Mutations in an antibody Fv designed against the addiction module toxin RelE

The binder covers a charged stretch of helix on RelE from Nanoarchaeota, together with the loop that follows it and a neighbouring patch around the N-terminus. All structures and binding outcomes here come from computation, and none has been measured experimentally.

Target sequence: MFTIEYTDKVNKFLDKVKNRDPILYKSIVRKIEQIEESPYRFKPLRYDLKHYRRVHVKEPFVLVYKIDEKNRKIIIIDIDHHDKIYKKRFE

Starting Fv: VH: QVQLQQSGPELVRPGASVKMSCKASGYDFLAFLLHWVKQRPGQALEWIGMIDPDEGETTLNQKFRGKATLNVDKSSNTAYMQLSSLTSEDSAVYYCARRKRARAYWGQGTTLTVSS VL: DIQMTQSPASLSASVGETVTITCRASENIVALLTWYQQKQGKSPQLLVYNADNLGEGVPSRFSGSGSGTQFSLKINSLQPEDFGGYFCQHRYSPPTTFGGGTKLEVK

Predicted structure:
């Protein structure tokens, strides 16, 4: 069974936006439901990072997640402005 | 309680188009993908495609590109599927469905009969 | 596209018997496979999700197993209500295709 985990960075972001931007918060929650339903439907972040997937949430934000097949986990890695996401390095 | 209520049976002529509906209730309609599935009598289920009701983005099985068009009306929590250029091969029961973990919710099906 | 090959296409069995139905995926789908039961004239109903987790309210005589490309649904001690259609579907990536189905009939 796939479980959904959140990095500390994502937890802090969600806590911040829950009340400050409820529309963004709802968009994120909705995308997480879609990720759980079909984890491999969204595109890889980059060709060489096929374990990392990305999905657009409320403009201009992008959600990045990783699928850990061995441990049956989906890890929500980061939520940030799309310009910043594409500058980051992920392992 | 989650419910998907589909529109009633359709009897149409070849070459026409038909639009069928799937009204959702009991859950956040915008949070879940909605799938459409075809089943001809005595045959296997065929996945037609899905729609993200929040963004309107669709993904279609290649077999149904040009045949099926998926839309939603957010204000009424209703999904629509239009089938064009109908032939006898389009005669089937059509389902809408959504899924979450231990549960799957299917509409009751819409029967389409294409008859000259 | 990922193809799902389901076998057998039809199966005759008696009440009390144990039967096994299989699905094979053309590509590795991890464990992202769902089993459905469909009785004549009705919508499909979920039996097993993620290959081996029972759906809500599903009797324990049903069990699923497998990962990667090979999956099975086992029905222990068949009951009269178990006769009907059975389908697998993967949920790995679109198109989320179905197996060809198995018709389970009383012998």
């Amino acid at each position: 069974m796939f479980t959904i985990e959140y990095t500390d960075k994502v937890n802090k972001f969600l806590d911040k936006v829950k009340n400050r931007d409820p529309i963004l918060y709802k968009s994120i929650v909705r995308k997480i439901e879609q990720i759980e339903e079909s984890p491999y439907r969204f595109k890889p972040l980059r060709y060489d990072l096929k374990h990392y997937r990305r999905v657009h949430v409320k403009e201009p934000f992008v959600l990045v997640y990783k699928i850990d097949e061995k441990n049956r986990k989906i890890i929500i890695i980061d939520i940030d402005h799309h310009d910043k996401i594409y500058k980051k390095r992920f392992e | 309680q989650v419910q998907l209520q589909q529109s009633g049976p359709e009897l149409v002529r070849p070459g026409a188009s038909v639009k069928m509906s799937c009204k959702a209730s009991g859950y956040d309609f915008l949070a879940f993908l909605l799938h459409w599935v075809k089943q001809r009598p005595g045959q296997a289920l065929e996945w037609i495609g899905m729609i993200d009701p929040d963004e309107g983005e669709t993904t279609l099985n290649q077999k149904f590109r040009g045949k099926a068009t998926l839309n939603v009306d957010k204000s009424s929590n209703t999904a629509y599927m239009q089938l064009s250029s109908l032939t006898s091969e389009d005669s089937a029961v059509y389902y809408c469905a959504r899924r979450k973990r231990a549960r799957a919710y299917w509409g009751q099906g819409t029967t389409l009969t294409v008859s000259s | 596209d990922i193809q799902m090959t389901q076998s057998p296409a039809s199966l005759s069995a008696s009440v009390g018997e144990t039967v096994t139905i299989t699905c094979r995926a053309s590509e590795n789908i991890v464990a992202l496979l769902t089993w459905y039961q469909q009785k004549q004239g009705k919508s499909p109903q979920l039996l097993v999700y993620n290959a081996d987790n029972l759906g809500e309210g599903v009797p324990s005589r049903f069990s699923g197993s497998g990962s990667g490309t090979q999956f099975s649904l086992k029905i222990n001690s068949l009951q009269p209500e178990d006769f009907g259609g059975y389908f697998c579907q993967h949920r790995y990536s679109p198109p989320t295709t179905f197996g060809g189905g198995t018709k389970l009939e009383v012998k």

Heavy- and light-chain residues carry the prefixes H: and L: and are numbered sequentially along each chain; unprefixed residues belong to the target. Each mutant is built on and compared with the working design, the best so far.

H:E55D + H:R99E alters two salt bridges, from H:Glu55 in CDR-H2 to Lys31 and from H:Arg99 in CDR-H3 to Glu37. The pair is predicted to destabilize the complex greatly, and no reliable binding mode emerges. A new acid facing Glu37 could repel it, and the shorter aspartate might miss Lys31, but the effects cannot be separated.

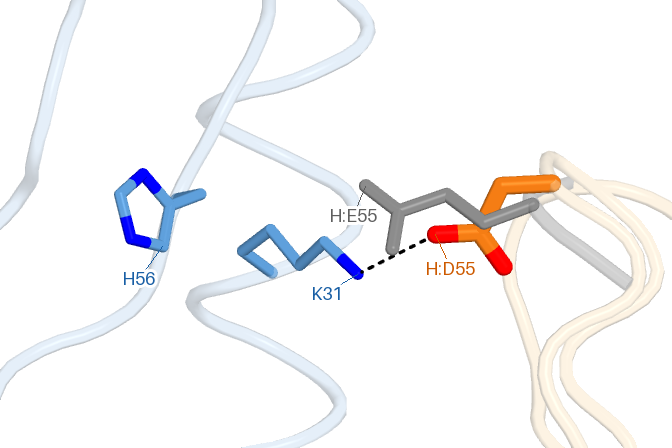
H:E55D near Lys31 and His56, with the old side chain in gray, the new one in orange and target residues in blue. Dashes in these pictures mark polar contacts in a single prediction; the description keeps to bonds found in a majority of the models.

L:V30F replaces a CDR-L1 valine that rests against Phe2 and Glu69. The mutation is predicted to destabilize the complex. The mutant cannot be placed with confidence, so crowding by the larger ring is only a possible explanation.

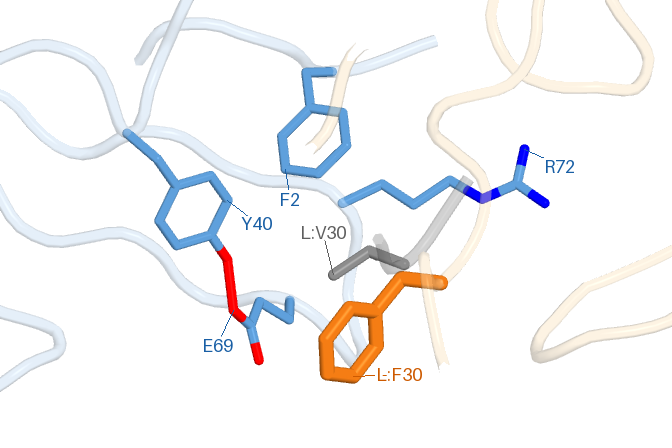
L:V30F with Phe2, Tyr40, Glu69 and Arg72.

H:D52E lengthens a CDR-H2 acid that pairs with Lys31 and hydrogen-bonds to Gln34. Predicted stability is essentially unchanged. Glutamate preserves both interactions, and H:Glu57 gains a salt bridge to Arg41, while light-chain contacts with Ser38 and Tyr40 are lost. Either acid seems to fit, and aspartate stays.

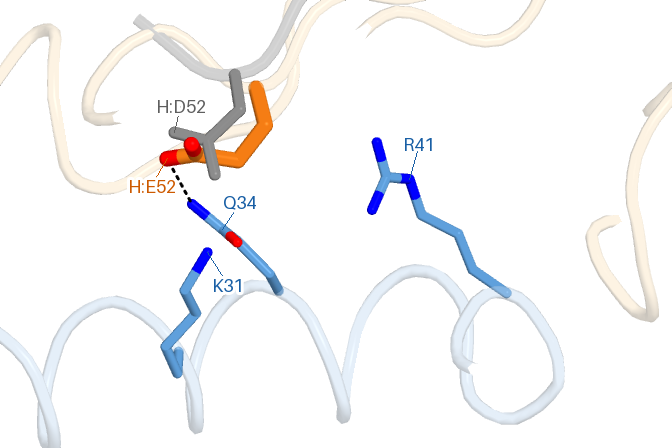
H:D52E with Lys31, Gln34 and Arg41.

In H:L30F + H:R101E, the CDR-H1 leucine lies against Arg30, and the CDR-H3 arginine binds Glu36 and the Phe2 backbone. Together the mutations are predicted to leave stability about the same, and neither is kept. Phenylalanine still covers Arg30, H:Glu101 sits near the like-charged Glu36, and L:Asn53 gains a hydrogen bond to the Met1 backbone. These contacts do not readily explain why the charge reversal is tolerated.

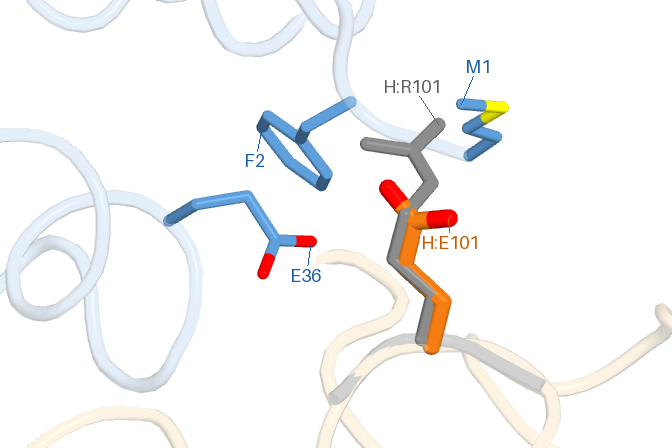
H:R101E with Met1, Phe2 and Glu36.

L:Y92L + L:T96H changes CDR-L3, where L:Tyr92 packs against Tyr40 and shares a backbone hydrogen bond with it, while L:Thr96 has no consistent target contact. This mutant is predicted to stabilize the complex greatly and becomes the working design. Leucine retains both Tyr40 interactions, and histidine hydrogen-bonds to Ser38. Elsewhere, L:Ala31 meets Arg72, and L:Arg91 trades its bond with Ser38 for a salt bridge to Glu36. The longer reach of histidine may help anchor the target loop, although neither mutation is tested alone.

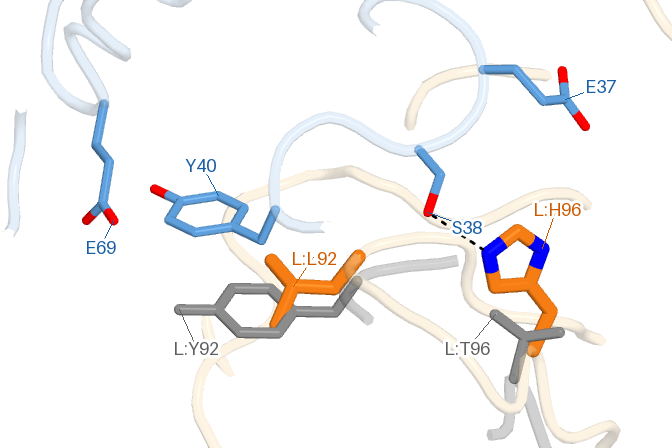
L:Y92L + L:T96H with Glu37, Ser38, Tyr40 and Glu69.

H:D52E + L:R91I combines the longer acid at Lys31 and Gln34 with replacement of the CDR-L3 arginine that binds the side chain and backbone of Glu36. A large destabilization is predicted. H:Glu52 holds its partners, but isoleucine only grazes Glu37 and Ser38, and H:Asp54 loses Arg30. Because H:D52E was neutral in the earlier background, suspicion falls on isoleucine, whose side chain cannot hydrogen-bond.

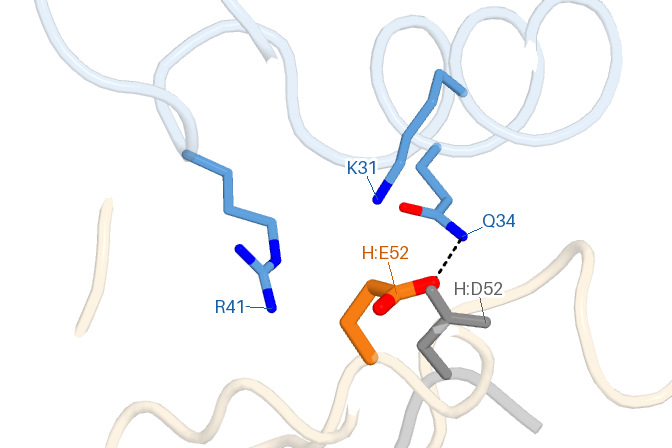
H:D52E with Lys31, Gln34 and Arg41.

L:D52Q removes the charge from a CDR-L2 aspartate paired with Arg72. The complex is predicted to be about as stable as before. Glutamine gives up the salt bridge and just brushes Met1, while H:Leu33 regains contact with Arg41. The ion pair may contribute little, as is common at exposed sites, and the mutation is not adopted.

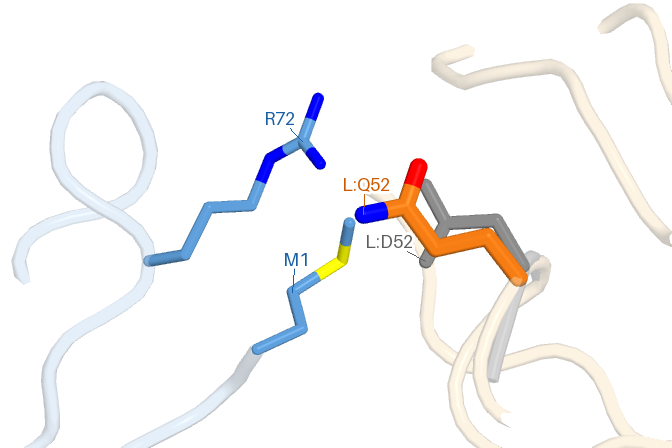
L:D52Q with Met1 and Arg72.

H:F32Y adds a hydroxyl to the CDR-H1 ring lying against Glu33. It is predicted to destabilize the complex. Tyrosine makes the same contact, so the cause is unclear; the hydroxyl may lose water without finding a partner.

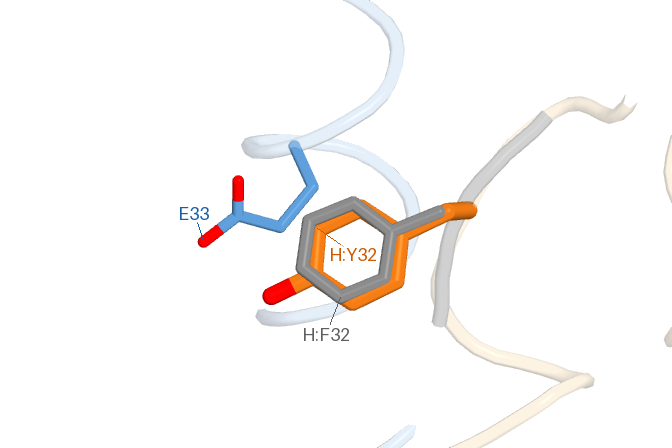
H:F32Y beside Glu33.

H:D54P + L:H96N replaces both a CDR-H2 aspartate salt-bridged to Arg30 and the histidine bonded to Ser38. The prediction is a strongly destabilized complex with no dependable binding geometry. Proline removes a charge and constrains the loop, while asparagine may be too short to reach Ser38. Either or both could be responsible.

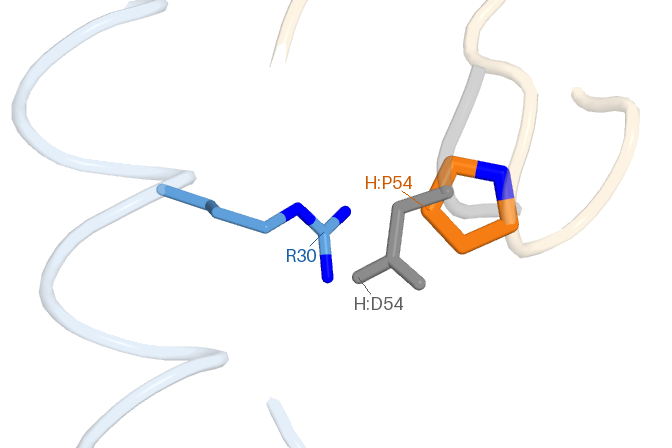
H:D54P beside Arg30.

L:R91N puts a small neutral amide in place of the arginine holding Glu36. This mutation is predicted to stabilize the complex and joins the working design. Asparagine hydrogen-bonds to the Glu37 backbone. H:Arg101 now pairs with Glu36, while H:Arg99 loses its salt bridges to Glu36 and Glu37. A compact polar group may suit the end of the target helix while easing the crowding of positive charges there.

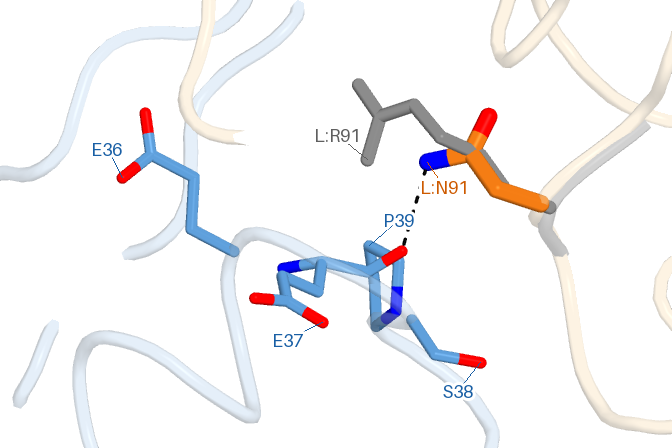
L:R91N with Glu36, Glu37, Ser38 and Pro39.

H:A31D changes a CDR-H1 alanine in only marginal contact with Arg30 and Glu33. The complex is predicted to be stabilized, and the mutation is carried forward. Aspartate forms a salt bridge with Arg30, and H:Lys100 gains one with Glu36. The benefit probably comes from turning an underused position into a charged partner for Arg30, alongside H:Asp28 and H:Asp54.

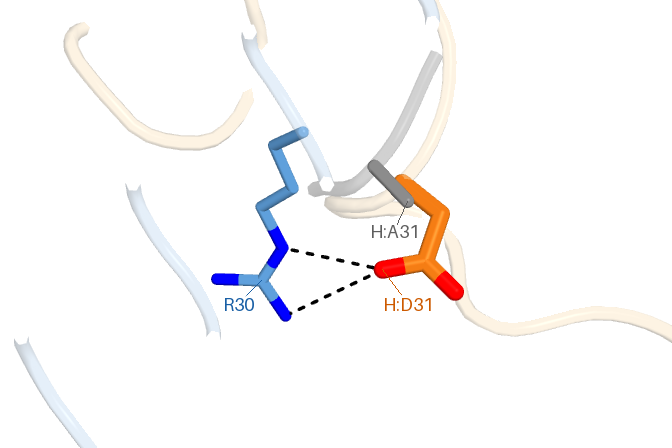
H:A31D beside Arg30.

H:E57D shortens the CDR-H2 glutamate that pairs with Arg41. No appreciable change in stability is predicted, and glutamate is retained. Aspartate makes no lasting target contact, which suggests that this salt bridge is dispensable.

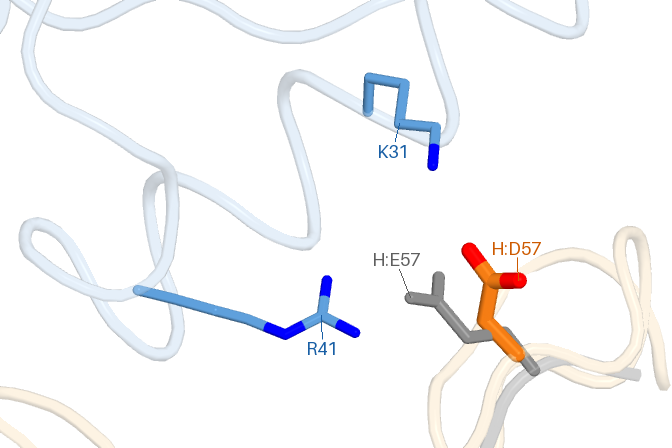
H:E57D with Lys31 and Arg41.

H:E57D + H:A102G repeats that shortening opposite Arg41 and also trims a CDR-H3 alanine with no regular target contact. The pair is predicted to be neutral and is set aside. Neither new residue engages the target persistently, and the flexibility of glycine brings no evident benefit or cost.

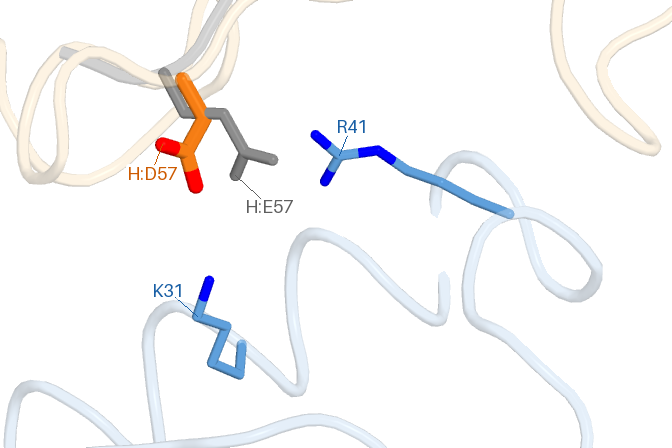
H:E57D, from the double mutant, with Lys31 and Arg41.

L:A31G deletes the CDR-L1 methyl group that lies against Arg72. Predicted stability scarcely moves, so alanine remains. Glycine only skims Phe2 and Arg72, implying that this small packing contact adds little.

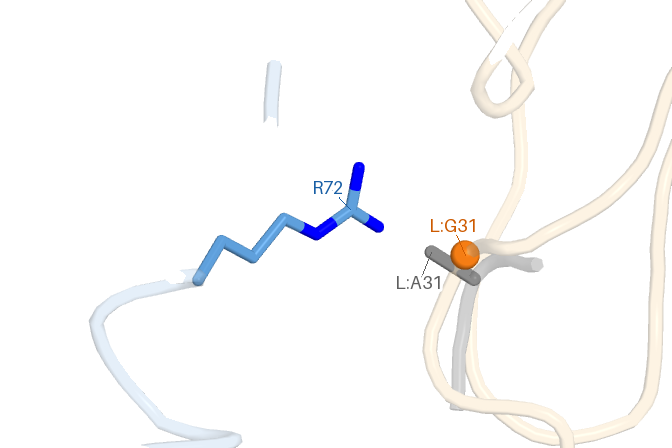
L:A31G beside Arg72.

L:L92D replaces the leucine that packs against Tyr40 and whose backbone bonds to Ser38 and Tyr40. It is predicted to destabilize the complex severely. Aspartate still contacts Tyr40 and keeps that backbone bond, but the bonds to Ser38 from both this residue and the L:Asn91 backbone disappear. Tyrosine and leucine each offer a nonpolar surface to the ring, whereas a carboxylate is probably costly to bury there.

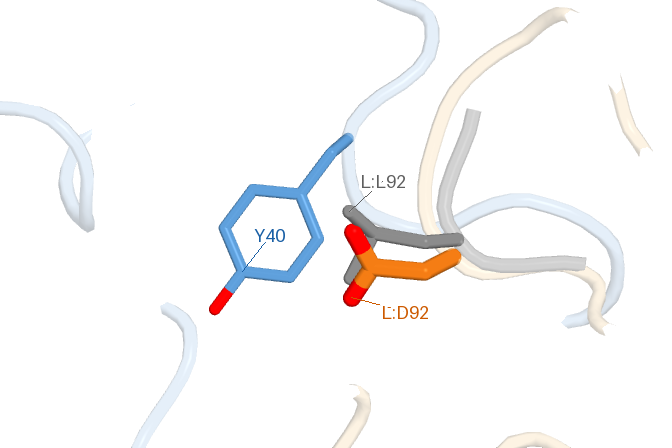
L:L92D beside Tyr40.

L:N91L substitutes a nonpolar residue of similar size for the asparagine bonded to Ser38 and the Glu37 backbone. Destabilization is predicted. The main-chain bond to Ser38 survives, but the one to Glu37 is lost, and a restored salt bridge from H:Arg99 to Glu37 evidently does not compensate. As with isoleucine, the likely problem is a side chain unable to hydrogen-bond to the target backbone.

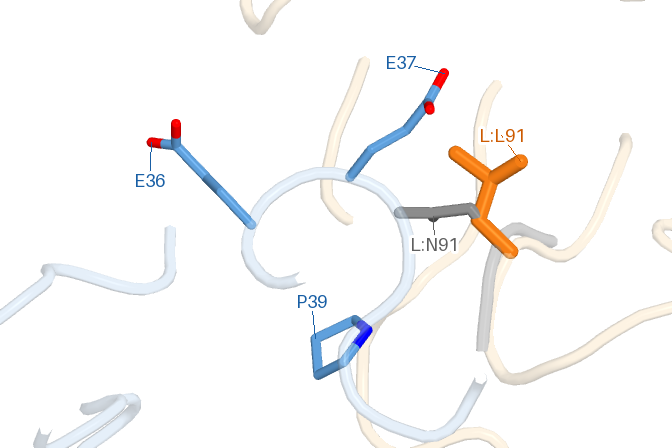
L:N91L with Glu36, Glu37 and Pro39.

L:N53W enlarges a CDR-L2 residue that sits against Met1. The mutant is predicted to be about as stable as the working design and is not kept. Tryptophan also packs against Met1, but a chain terminus may be too mobile to reward the extra surface.

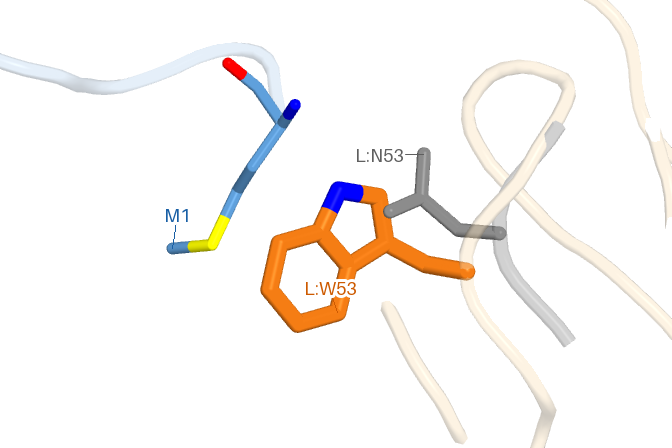
L:N53W beside Met1.

L:Y49F removes the hydroxyl from a framework tyrosine in faint contact with Met1. The predicted effect on stability is negligible, and tyrosine stays. Phenylalanine packs more fully against Met1, again suggesting that added contact there is worth little.

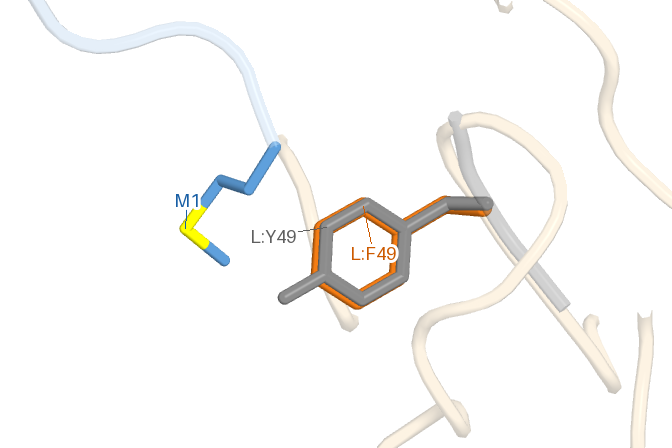
L:Y49F beside Met1.

The best design overall carries H:A31D + L:R91N + L:Y92L + L:T96H. It is predicted to form a far more stable complex than the starting Fv, with a confidently modelled interface.

Final Fv: VH: QVQLQQSGPELVRPGASVKMSCKASGYDFLDFLLHWVKQRPGQALEWIGMIDPDEGETTLNQKFRGKATLNVDKSSNTAYMQLSSLTSEDSAVYYCARRKRARAYWGQGTTLTVSS VL: DIQMTQSPASLSASVGETVTITCRASENIVALLTWYQQKQGKSPQLLVYNADNLGEGVPSRFSGSGSGTQFSLKINSLQPEDFGGYFCQHNLSPPHTFGGGTKLEVK

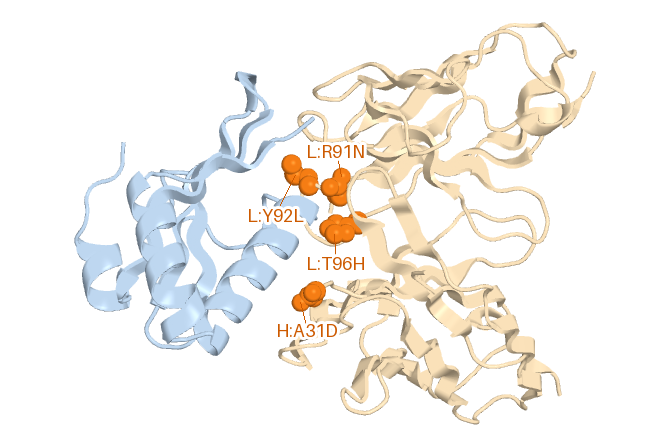
The final complex, with the target in pale blue, the binder in pale orange and side chains that differ from the start as orange spheres.

Against this target, the predictions favor a close chemical match between CDR-L3 and the segment from Glu37 to Tyr40. That means a compact hydrogen-bonding residue at L:91 for the Glu37 backbone and a nonpolar side chain at L:92 against Tyr40. Histidine at L:96 reaches Ser38, although its benefit is seen only together with L:Leu92. Along the helix, the favored design presents acids to Arg30 from H:28, H:31 and H:54 and to Lys31 from H:52 and H:55. It also keeps phenylalanine at H:32 against Glu33, and valine at L:30 against Phe2.

The predictions disfavor aliphatic residues at L:91, an acid at L:92, phenylalanine at L:30 and tyrosine at H:32, as well as the pairs H:E55D + H:R99E and H:D54P + L:H96N. The salt bridges to Arg41 and Arg72 appear optional, and extra packing on Met1 brings no predicted gain.